Sequence changes in a nanobody against a VOC family protein from Actinocrinis sp.

The target was a VOC family protein from Actinocrinis sp., and the sequence used may be one domain of it. VOC (vicinal oxygen chelate) proteins form a broad superfamily that includes many metal-dependent enzymes. All structures and outcomes described here were computed with a structure prediction model, and none has been tested by experiment.

Target sequence: MPTPRPLAADSPSGGAGSTTAAVSVRAVAVGPADSSPADCDAADSDSAGTLRGGQAVPILPSGDLDRALACYRYLGFTVLGRAADYLRLALGPVELHLYLEPALDPLRNGSGCYLRVPDPAALRVAWSDDGVNCLDLPDTAAYGTSLFAVIDSDGNTLRIGPLRETGVHPA

The site combined greasy and polar surface. Helical residues Arg67, Cys71, Tyr74 and Leu75 lay on one side, with Val132, Asn133, Leu135 and Leu137 in loops nearby. The loop from Asp105 to Asn109 and the strand residues Ala149, Ile151, Asp152, Gly155 and Thr157 completed it.

The binder was a nanobody of 114 residues, numbered sequentially along the chain.

Starting binder sequence: QVQLVESGGGLVQAGGSLRLSCAASGSIKSFSLAGWYRQAPGKQRELVAAILLFDSIKYADSVKGRFTLSRDNAKNTVYLQMNSLKPEDTAVYYCNVRTLDRYWGQGTQVTVSS

The predicted pose of the binder on its target:
Amino acid sequence: MPTPRPLAADSPSGGAGSTTAAVSVRAVAVGPADSSPADCDAADSDSAGTLRGGQAVPILPSGDLDRALACYRYLGFTVLGRAADYLRLALGPVELHLYLEPALDPLRNGSGCYLRVPDPAALRVAWSDDGVNCLDLPDTAAYGTSLFAVIDSDGNTLRIGPLRETGVHPA
Amino acid sequence: QVQLVESGGGLVQAGGSLRLSCAASGSIKSFSLAGWYRQAPGKQRELVAAILLFDSIKYADSVKGRFTLSRDNAKNTVYLQMNSLKPEDTAVYYCNVRTLDRYWGQGTQVTVSS
Repeated sequence: MPTPRPLAADSPSGGAGSTTAAVSVRAVAVGPADSSPADCDAADSDSAGTLRGGQAVPILPSGDLDRALACYRYLGFTVLGRAADYLRLALGPVELHLYLEPALDPLRNGSGCYLRVPDPAALRVAWSDDGVNCLDLPDTAAYGTSLFAVIDSDGNTLRIGPLRETGVHPA
Repeated sequence: QVQLVESGGGLVQAGGSLRLSCAASGSIKSFSLAGWYRQAPGKQRELVAAILLFDSIKYADSVKGRFTLSRDNAKNTVYLQMNSLKPEDTAVYYCNVRTLDRYWGQGTQVTVSS
């Protein structure tokens, strides 16, 4: 059995919130913004500002949350929260949830997600060093820019690619 | 091109042992997950055992303690050691390996006589 790299030294203590309130299009949030309901209704305004810092969080099935937690910790994820049937995980800016589905067949599972990370190449090296089979993607045109994929302990496909460029629109 | 070469099936008396192997070759240089399914006549194909990320293993309840799944990464091969075989283990056993795609073997017959 390969020995994965130890988890990062980052403490799981909750001294500060896990997310900031709002961010600019290409920067981390610098404070709360867009708390007003009127910004959600503004027509013709910069809607990227209303969704600044917004994220979608994948919720994937798991047949055994204890096994999933052990595997994701070896992949470098930290625990944001755990209930009997639900697990919330983070890896840097990425958040991922798992829900319990005890009858899940991991070899037949077709679920997955696309994770945008700051440095996909570094992540690939780290995971490959831990013995994870990092799969090349044969055609990324239909899926956007993806660099590689991995299959987790529940058979979920995690496609890994770079952060989206969203801050520049030439006129 | 991917090939799965299954071997080790056959006829055995109850209480006996068999060792199935499944070697992946061709364009698969390694697999992410792998396992064995079985299908008895008139029954649905069922998962017997799967080896998962970091060599975590899942077994069907009916085979726990009797069957052992393992792999040899250098040979790109998955093994199913079947001990204390019972007549209800009689089935065609299918290897499955997973990358981005799923690949099935052709199946190997295991027959356990009483």

In the starting model, Ser32 of CDR1 hydrogen-bonded to target Asn133, and Leu33 lay against Leu107 and Ile151. In CDR2, Leu52, Leu53 and Phe54 covered the helical side of the site, while Lys58 hydrogen-bonded to the backbone of Leu104. In CDR3, the side chain of Arg98 hydrogen-bonded to Thr157 and to the backbone of Pro106, Asn109 and Gly155, Leu100 sat against Leu135 and Leu137, and Arg102 bonded to the backbone of Leu107 and Asn109. This was the first working design.

The first mutant carried Leu52Gln/Asn96Ile, in CDR2 and CDR3. Its grip on the target was predicted to be looser than before, and the working design was kept. Leu52 had rested against Arg67, Pro106 and Ser153; Gln52 stayed near all three and hydrogen-bonded to Arg67 and to the backbone of Ser153. Ile96 gained contact with Leu107, which Asn96 had only grazed. Some contacts of Tyr37, Leu53 and Phe54 were lost, but these small shifts do not clearly explain the result.

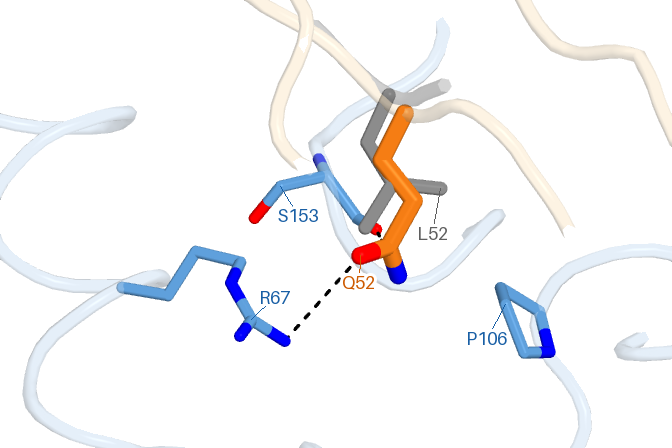
Close-up of the Leu52Gln swap, with the old side chain in gray, the new one in orange and target residues Arg67, Pro106 and Ser153 in blue. Each close-up shows one of several predicted models, with close polar atoms joined by dashes; the text goes by what most predictions agree on, which may be fewer bonds.

The next mutant carried Ser32Leu alone, in CDR1. After this swap, the binder was predicted to hold on to the target far more loosely than the working design did, so the swap was dropped. Ser32 had bonded to Asn133 and touched Ile151. Leu32 lay against Asn133, Leu135 and Ile151 but could not form the side-chain hydrogen bond. The likely cause is that a greasy side chain left the polar Asn133 without its partner.

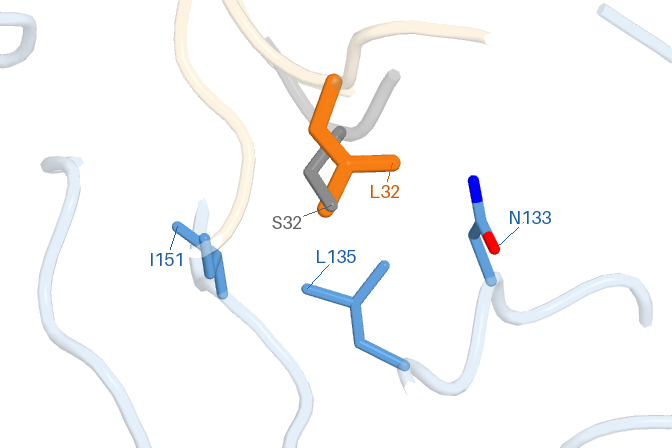
Close-up of the Ser32Leu swap, with target residues Asn133, Leu135 and Ile151.

Leu52Ser was then assessed by itself; the binder was predicted to perform like the working design, which was retained. The small Ser52 kept contact with Ser153 but gave up Arg67 and Pro106, and Leu53 lost its contacts with Asp152 and Ser153. Leu47 and Arg98 picked up contacts with Asp105 and Gly155, which may have offset the loss.

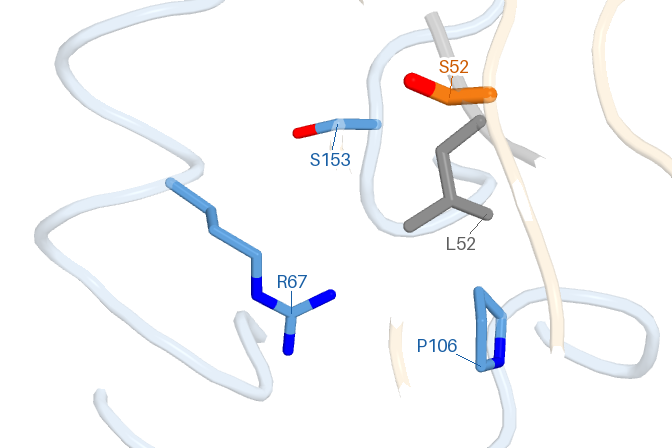
Close-up of the Leu52Ser swap, with target residues Arg67, Pro106 and Ser153.

Binding to the target was examined next for the Asn96Asp/Leu100Ser mutant, both swaps in CDR3, and the predicted result was a large loss relative to the working design, which stayed in place. Leu100 had sat against Leu135 and Leu137, while Asn96 had made only marginal contact with Leu107. The mutant's interface was modelled too uncertainly for its contacts to be read. Replacing a greasy leucine with a small polar serine beside two leucines may have contributed, but the two swaps were not separated.

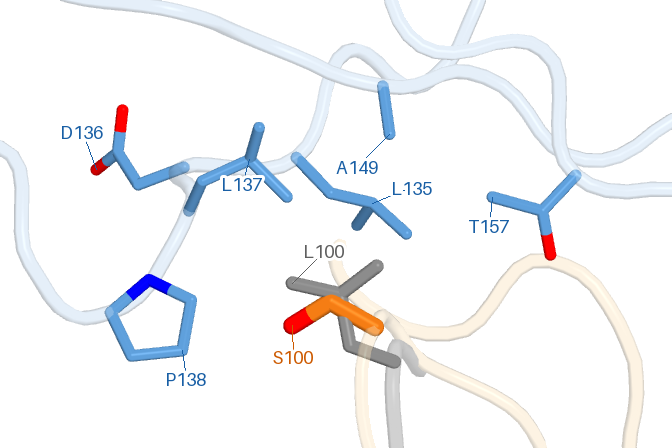
Close-up of the Leu100Ser swap, with target residues Leu135, Asp136, Leu137, Pro138, Ala149 and Thr157.

The Phe54Asp substitution, in CDR2, was predicted to reduce affinity for the target severely, and it was not carried forward. Phe54 had covered Cys71, Tyr74, Leu75 and Val132; no reliable placement was obtained for Asp54. A negative charge is a poor substitute for an aromatic ring on so greasy a surface, which probably accounts for the loss.

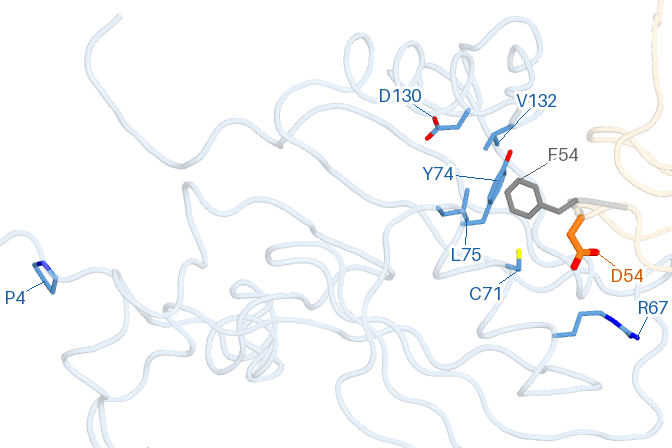
Close-up of the Phe54Asp swap, with target residues including Arg67, Cys71, Tyr74, Leu75 and Val132.

The mutant with Lys58Ile, at the end of CDR2, came next. Its grip on the target was predicted to be tighter than before, and it became the working design. Lys58 had hydrogen-bonded to the backbone of Leu104, whereas Ile58 rested against Pro106. The hydrogen bond between Ser56 and Arg67 also disappeared. The gain despite two lost hydrogen bonds suggests that a greasy side chain suited the neighbourhood of Pro106 better than a charged one.

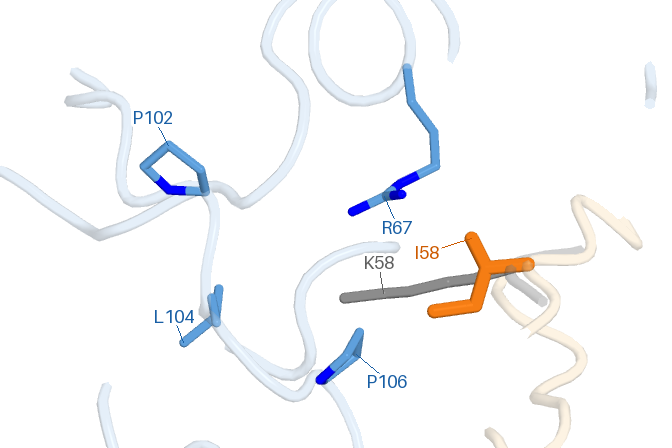
Close-up of the Lys58Ile swap, with target residues Arg67, Pro102, Leu104 and Pro106.

To this design were added Leu53Phe/Thr99Asn, in CDR2 and CDR3. After these swaps, the binder was predicted to hold on to the target about as tightly as the working design did, and the latter was kept. Phe53 held the contacts of Leu53 with Cys71, Val132, Asp152 and Ser153 and added Tyr74 and Leu75. Asn99 hydrogen-bonded to Asn133 and touched Leu135, where Thr99 had made only slight contact. Leu52, Phe54 and Arg98 each lost a contact, which may have cancelled these gains.

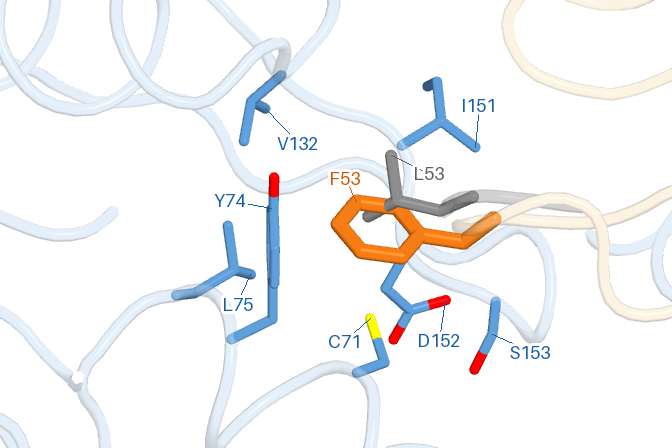
Close-up of the Leu53Phe swap, with target residues Cys71, Tyr74, Leu75, Val132, Ile151, Asp152 and Ser153.

Leu53Phe was then combined with Phe54Gly. The double mutant was assessed, and the binder was predicted to outperform the working design, which it replaced. Phe53 again reached Cys71, Tyr74, Leu75 and Val132, the four residues Phe54 had covered, as well as Asp152 and Ser153. Gly54 made no lasting contact. One aromatic ring, now at position 53, seems to have been enough for this patch, though the pair does not show what each swap contributed.

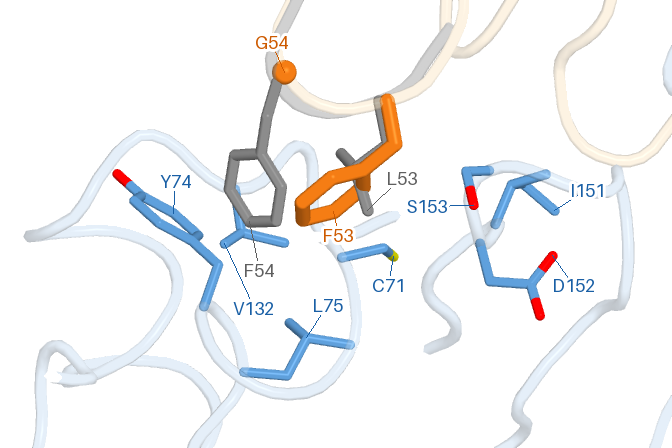
Close-up of the Leu53Phe/Phe54Gly swaps, with target residues Cys71, Tyr74, Leu75, Val132, Ile151, Asp152 and Ser153.

Binding to the target was examined for the Phe31Leu/Arg102Tyr mutant, altered in CDR1 and CDR3, and the predicted result was a loss relative to the working design, which was retained. Leu31 made the same slight contact with Asn133 as Phe31 had. Arg102 had bonded to the backbone of Leu107 and Asn109 and lain against Arg108; Tyr102 kept the bond to Asn109 and touched Leu107 and Arg108. The lost hydrogen bond to Leu107 may have mattered, but the contacts changed too little to settle the cause.

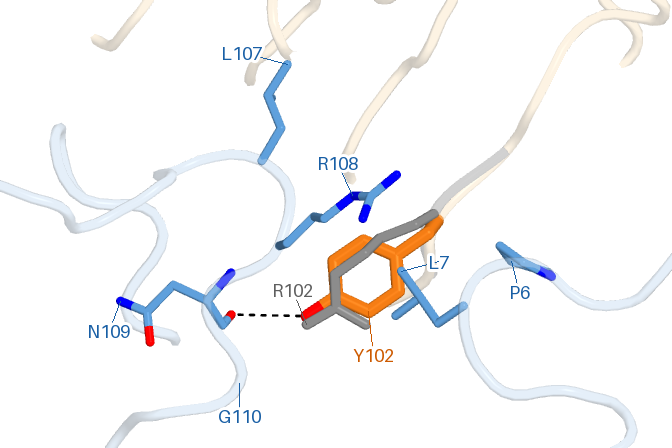
Close-up of the Arg102Tyr swap, with target residues Pro6, Leu7, Leu107, Arg108, Asn109 and Gly110.

The Ser32Val/Leu52Tyr substitution, in CDR1 and CDR2, was predicted to reduce affinity for the target severely, and the working design stood. Val32 touched Asn133, Leu135 and Ile151 but lost the hydrogen bond Ser32 had made to Asn133. Tyr52 kept only Ser153 of the three residues Leu52 had touched. As with leucine at position 32, the missing polar partner for Asn133 is a plausible cause, although Tyr52 may have shared in it.

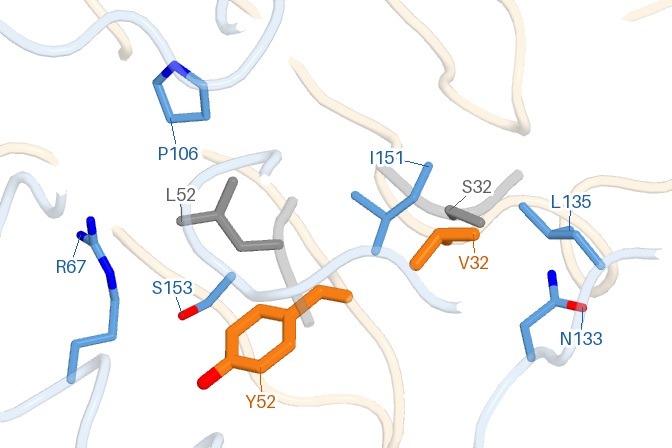
Close-up of the Ser32Val/Leu52Tyr swaps, with target residues Arg67, Pro106, Asn133, Leu135, Ile151 and Ser153.

Four swaps were then made together: Ala34Tyr/Asp55Asn/Thr99Asn/Arg102Gly. This mutant's grip on the target was predicted to be tighter than before, and it became the working design. Asn99 hydrogen-bonded to Asn133 and touched Leu135. Gly102 lost every contact of Arg102, while positions 34 and 55 contributed little contact before or after. Arg98 gained a hydrogen bond to the backbone of Pro106 and contact with Leu107, but Ser30 lost its bond to Asn133, and Tyr37 and Ala50 moved off Leu107. The polar match between Asn99 and Asn133 may have helped; no single swap can be credited.

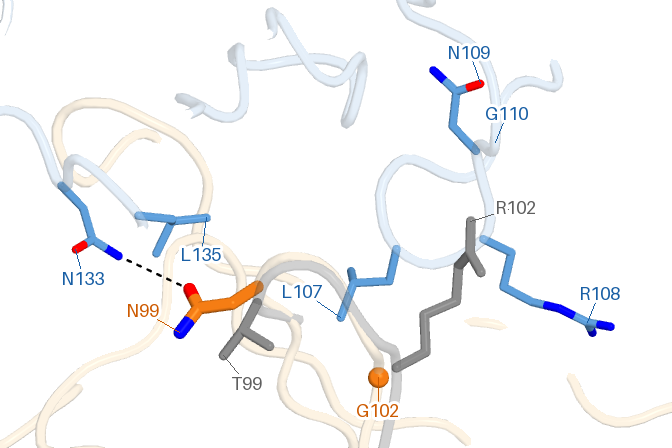
Close-up of the Thr99Asn/Arg102Gly swaps, with target residues Leu107, Arg108, Asn109, Gly110, Asn133 and Leu135.

Leu33Trp/Arg98Gln followed, in CDR1 and CDR3. After these swaps, the binder was predicted to hold on to the target far more loosely than the working design did, and they were dropped. Leu33 had rested against Pro106, Leu107 and Ile151. Arg98 had hydrogen-bonded to Thr157 and to the backbone of Pro106, Asn109 and Gly155. Neither replacement could be placed reliably. Glutamine is shorter than arginine and uncharged, so it may not have sustained that set of bonds, but the bulky Trp33 could equally have been at fault.

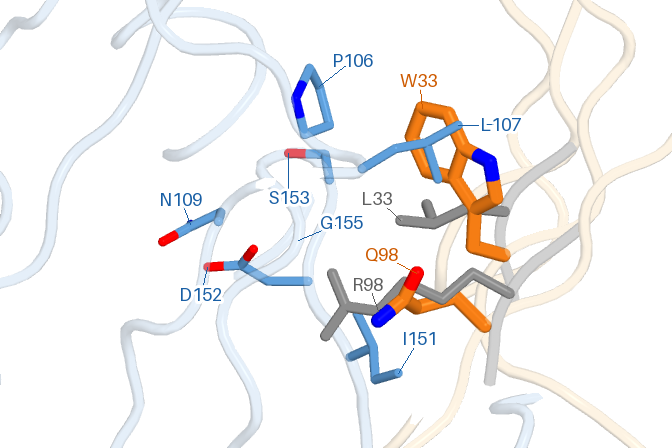
Close-up of the Arg98Gln/Leu33Trp swaps, with target residues Pro106, Leu107, Asn109, Ile151, Asp152, Ser153 and Gly155.

The mutant Ser32Asn/Phe53Ile/Asn99Met/Leu100Lys changed all three CDRs. It was assessed, and the binder was predicted to underperform the working design by a wide margin, so the latter was kept. The swaps replaced the two residues bonded to Asn133, the aromatic ring over Cys71, Tyr74, Leu75 and Val132, and the leucine against Leu135 and Leu137. No trustworthy contacts were modelled for the new side chains. A charged lysine beside two leucines is one likely problem, but the four effects cannot be separated.

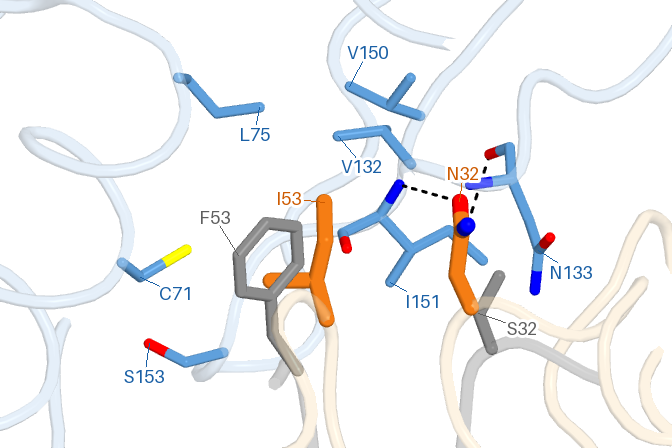
Close-up of the Phe53Ile/Ser32Asn swaps, with target residues Cys71, Leu75, Val132, Asn133, Val150, Ile151 and Ser153.

Binding to the target was examined for the Phe53Glu/Arg98Ile mutant, and the predicted result was a large loss relative to the working design, which was retained. The interface was again too uncertain to read. Glu53 would set a negative charge on the greasy patch that Phe53 had covered, and Ile98 cannot form the side-chain hydrogen bonds of Arg98. Either change could plausibly account for the loss.

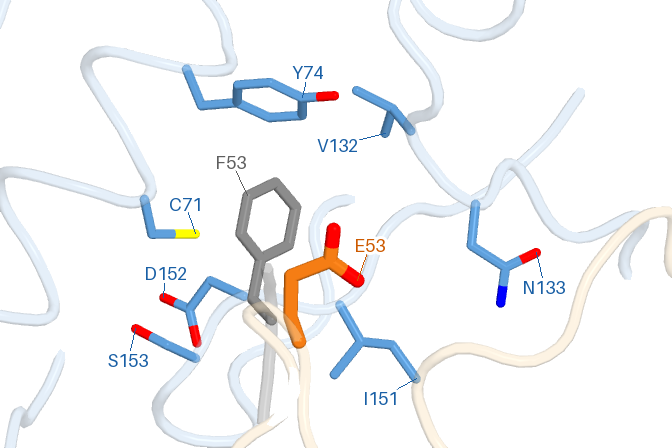
Close-up of the Phe53Glu swap, with target residues Cys71, Tyr74, Val132, Asn133, Ile151, Asp152 and Ser153.

The Phe31Val/Ser32Gly substitution, in CDR1, was predicted to reduce affinity for the target, and the working design was unchanged. Val31 hydrogen-bonded to Asn133 through its own backbone, but Gly32 lost the side-chain bond of Ser32 and merely grazed Asn133 and Ile151. Asn99 also lost its bond to Asn133, while Tyr37 gained contact with Leu107 and Arg108. The net weakening of polar contact with Asn133 may explain the result.

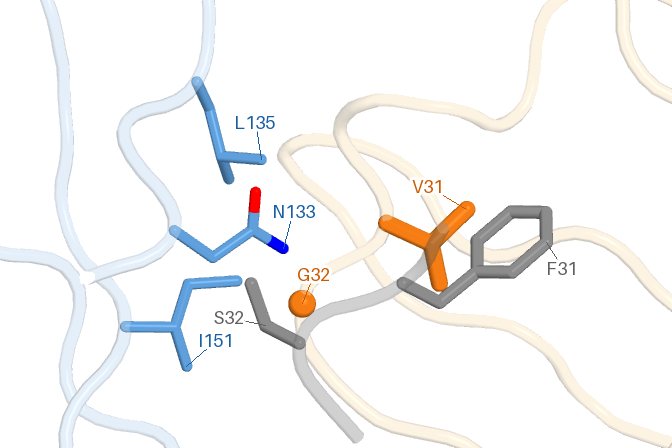
Close-up of the Ser32Gly/Phe31Val swaps, with target residues Asn133, Leu135 and Ile151.

Leu100Gly was tested alone, in CDR3. This mutant's grip on the target was predicted to be looser than before, and the swap was not adopted. Leu100 had lain against Leu135 and Leu137; Gly100 only skimmed Leu135 and Ile151. With no side chain, glycine probably could not fill the greasy space beside the two leucines.

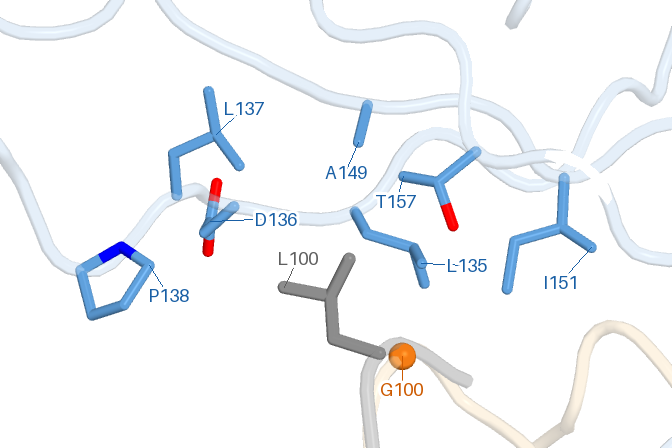
Close-up of the Leu100Gly swap, with target residues Leu135, Asp136, Leu137, Pro138, Ala149, Ile151 and Thr157.

The best design overall was therefore the one carrying Ala34Tyr, Leu53Phe, Phe54Gly, Asp55Asn, Lys58Ile, Thr99Asn and Arg102Gly. It was predicted to bind far better than the starting design, with a confidently modelled interface.

Final binder sequence: QVQLVESGGGLVQAGGSLRLSCAASGSIKSFSLYGWYRQAPGKQRELVAAILFGNSIIYADSVKGRFTLSRDNAKNTVYLQMNSLKPEDTAVYYCNVRNLDGYWGQGTQVTVSS

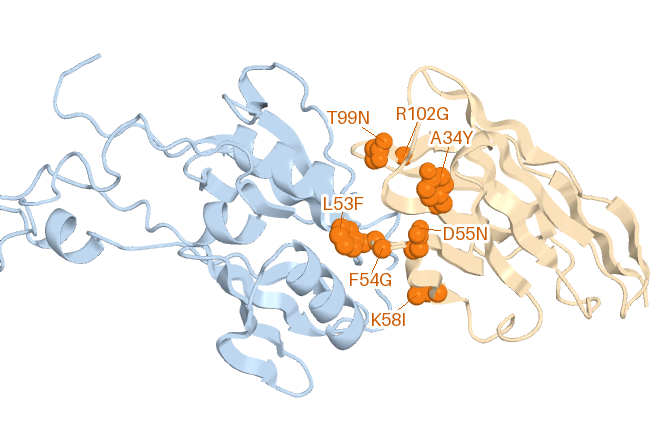
The whole final complex, with the target in pale blue, the binder in pale orange and the side chains that differ from the start shown as orange spheres.

Taken together, the predictions favored a binder that matched greasy surface with greasy side chains and kept polar partners for Asn133. Position 32 favored serine: leucine alone was costly, and valine, asparagine and glycine all appeared in weaker mutants, though with other swaps. The patch of Cys71, Tyr74, Leu75 and Val132 favored one aromatic ring, supplied by Phe54 at first and by Phe53 later; an acidic residue there is best avoided. Position 100 favored leucine against Leu135 and Leu137, since glycine alone weakened the binder and serine and lysine occurred in much weaker combinations. Position 58 favored isoleucine over lysine beside Pro106.

Other lessons are less certain. Arg98, with its many hydrogen bonds, appears worth keeping, but it was replaced only alongside other changes, as was Leu33. Asn99 offers a second polar partner for Asn133, yet its own contribution was never isolated. Position 52 tolerated serine, while glutamine and tyrosine appeared only in weaker double mutants. Arg102 seems dispensable, because glycine there was part of an improved design, although tyrosine occurred in a weaker one.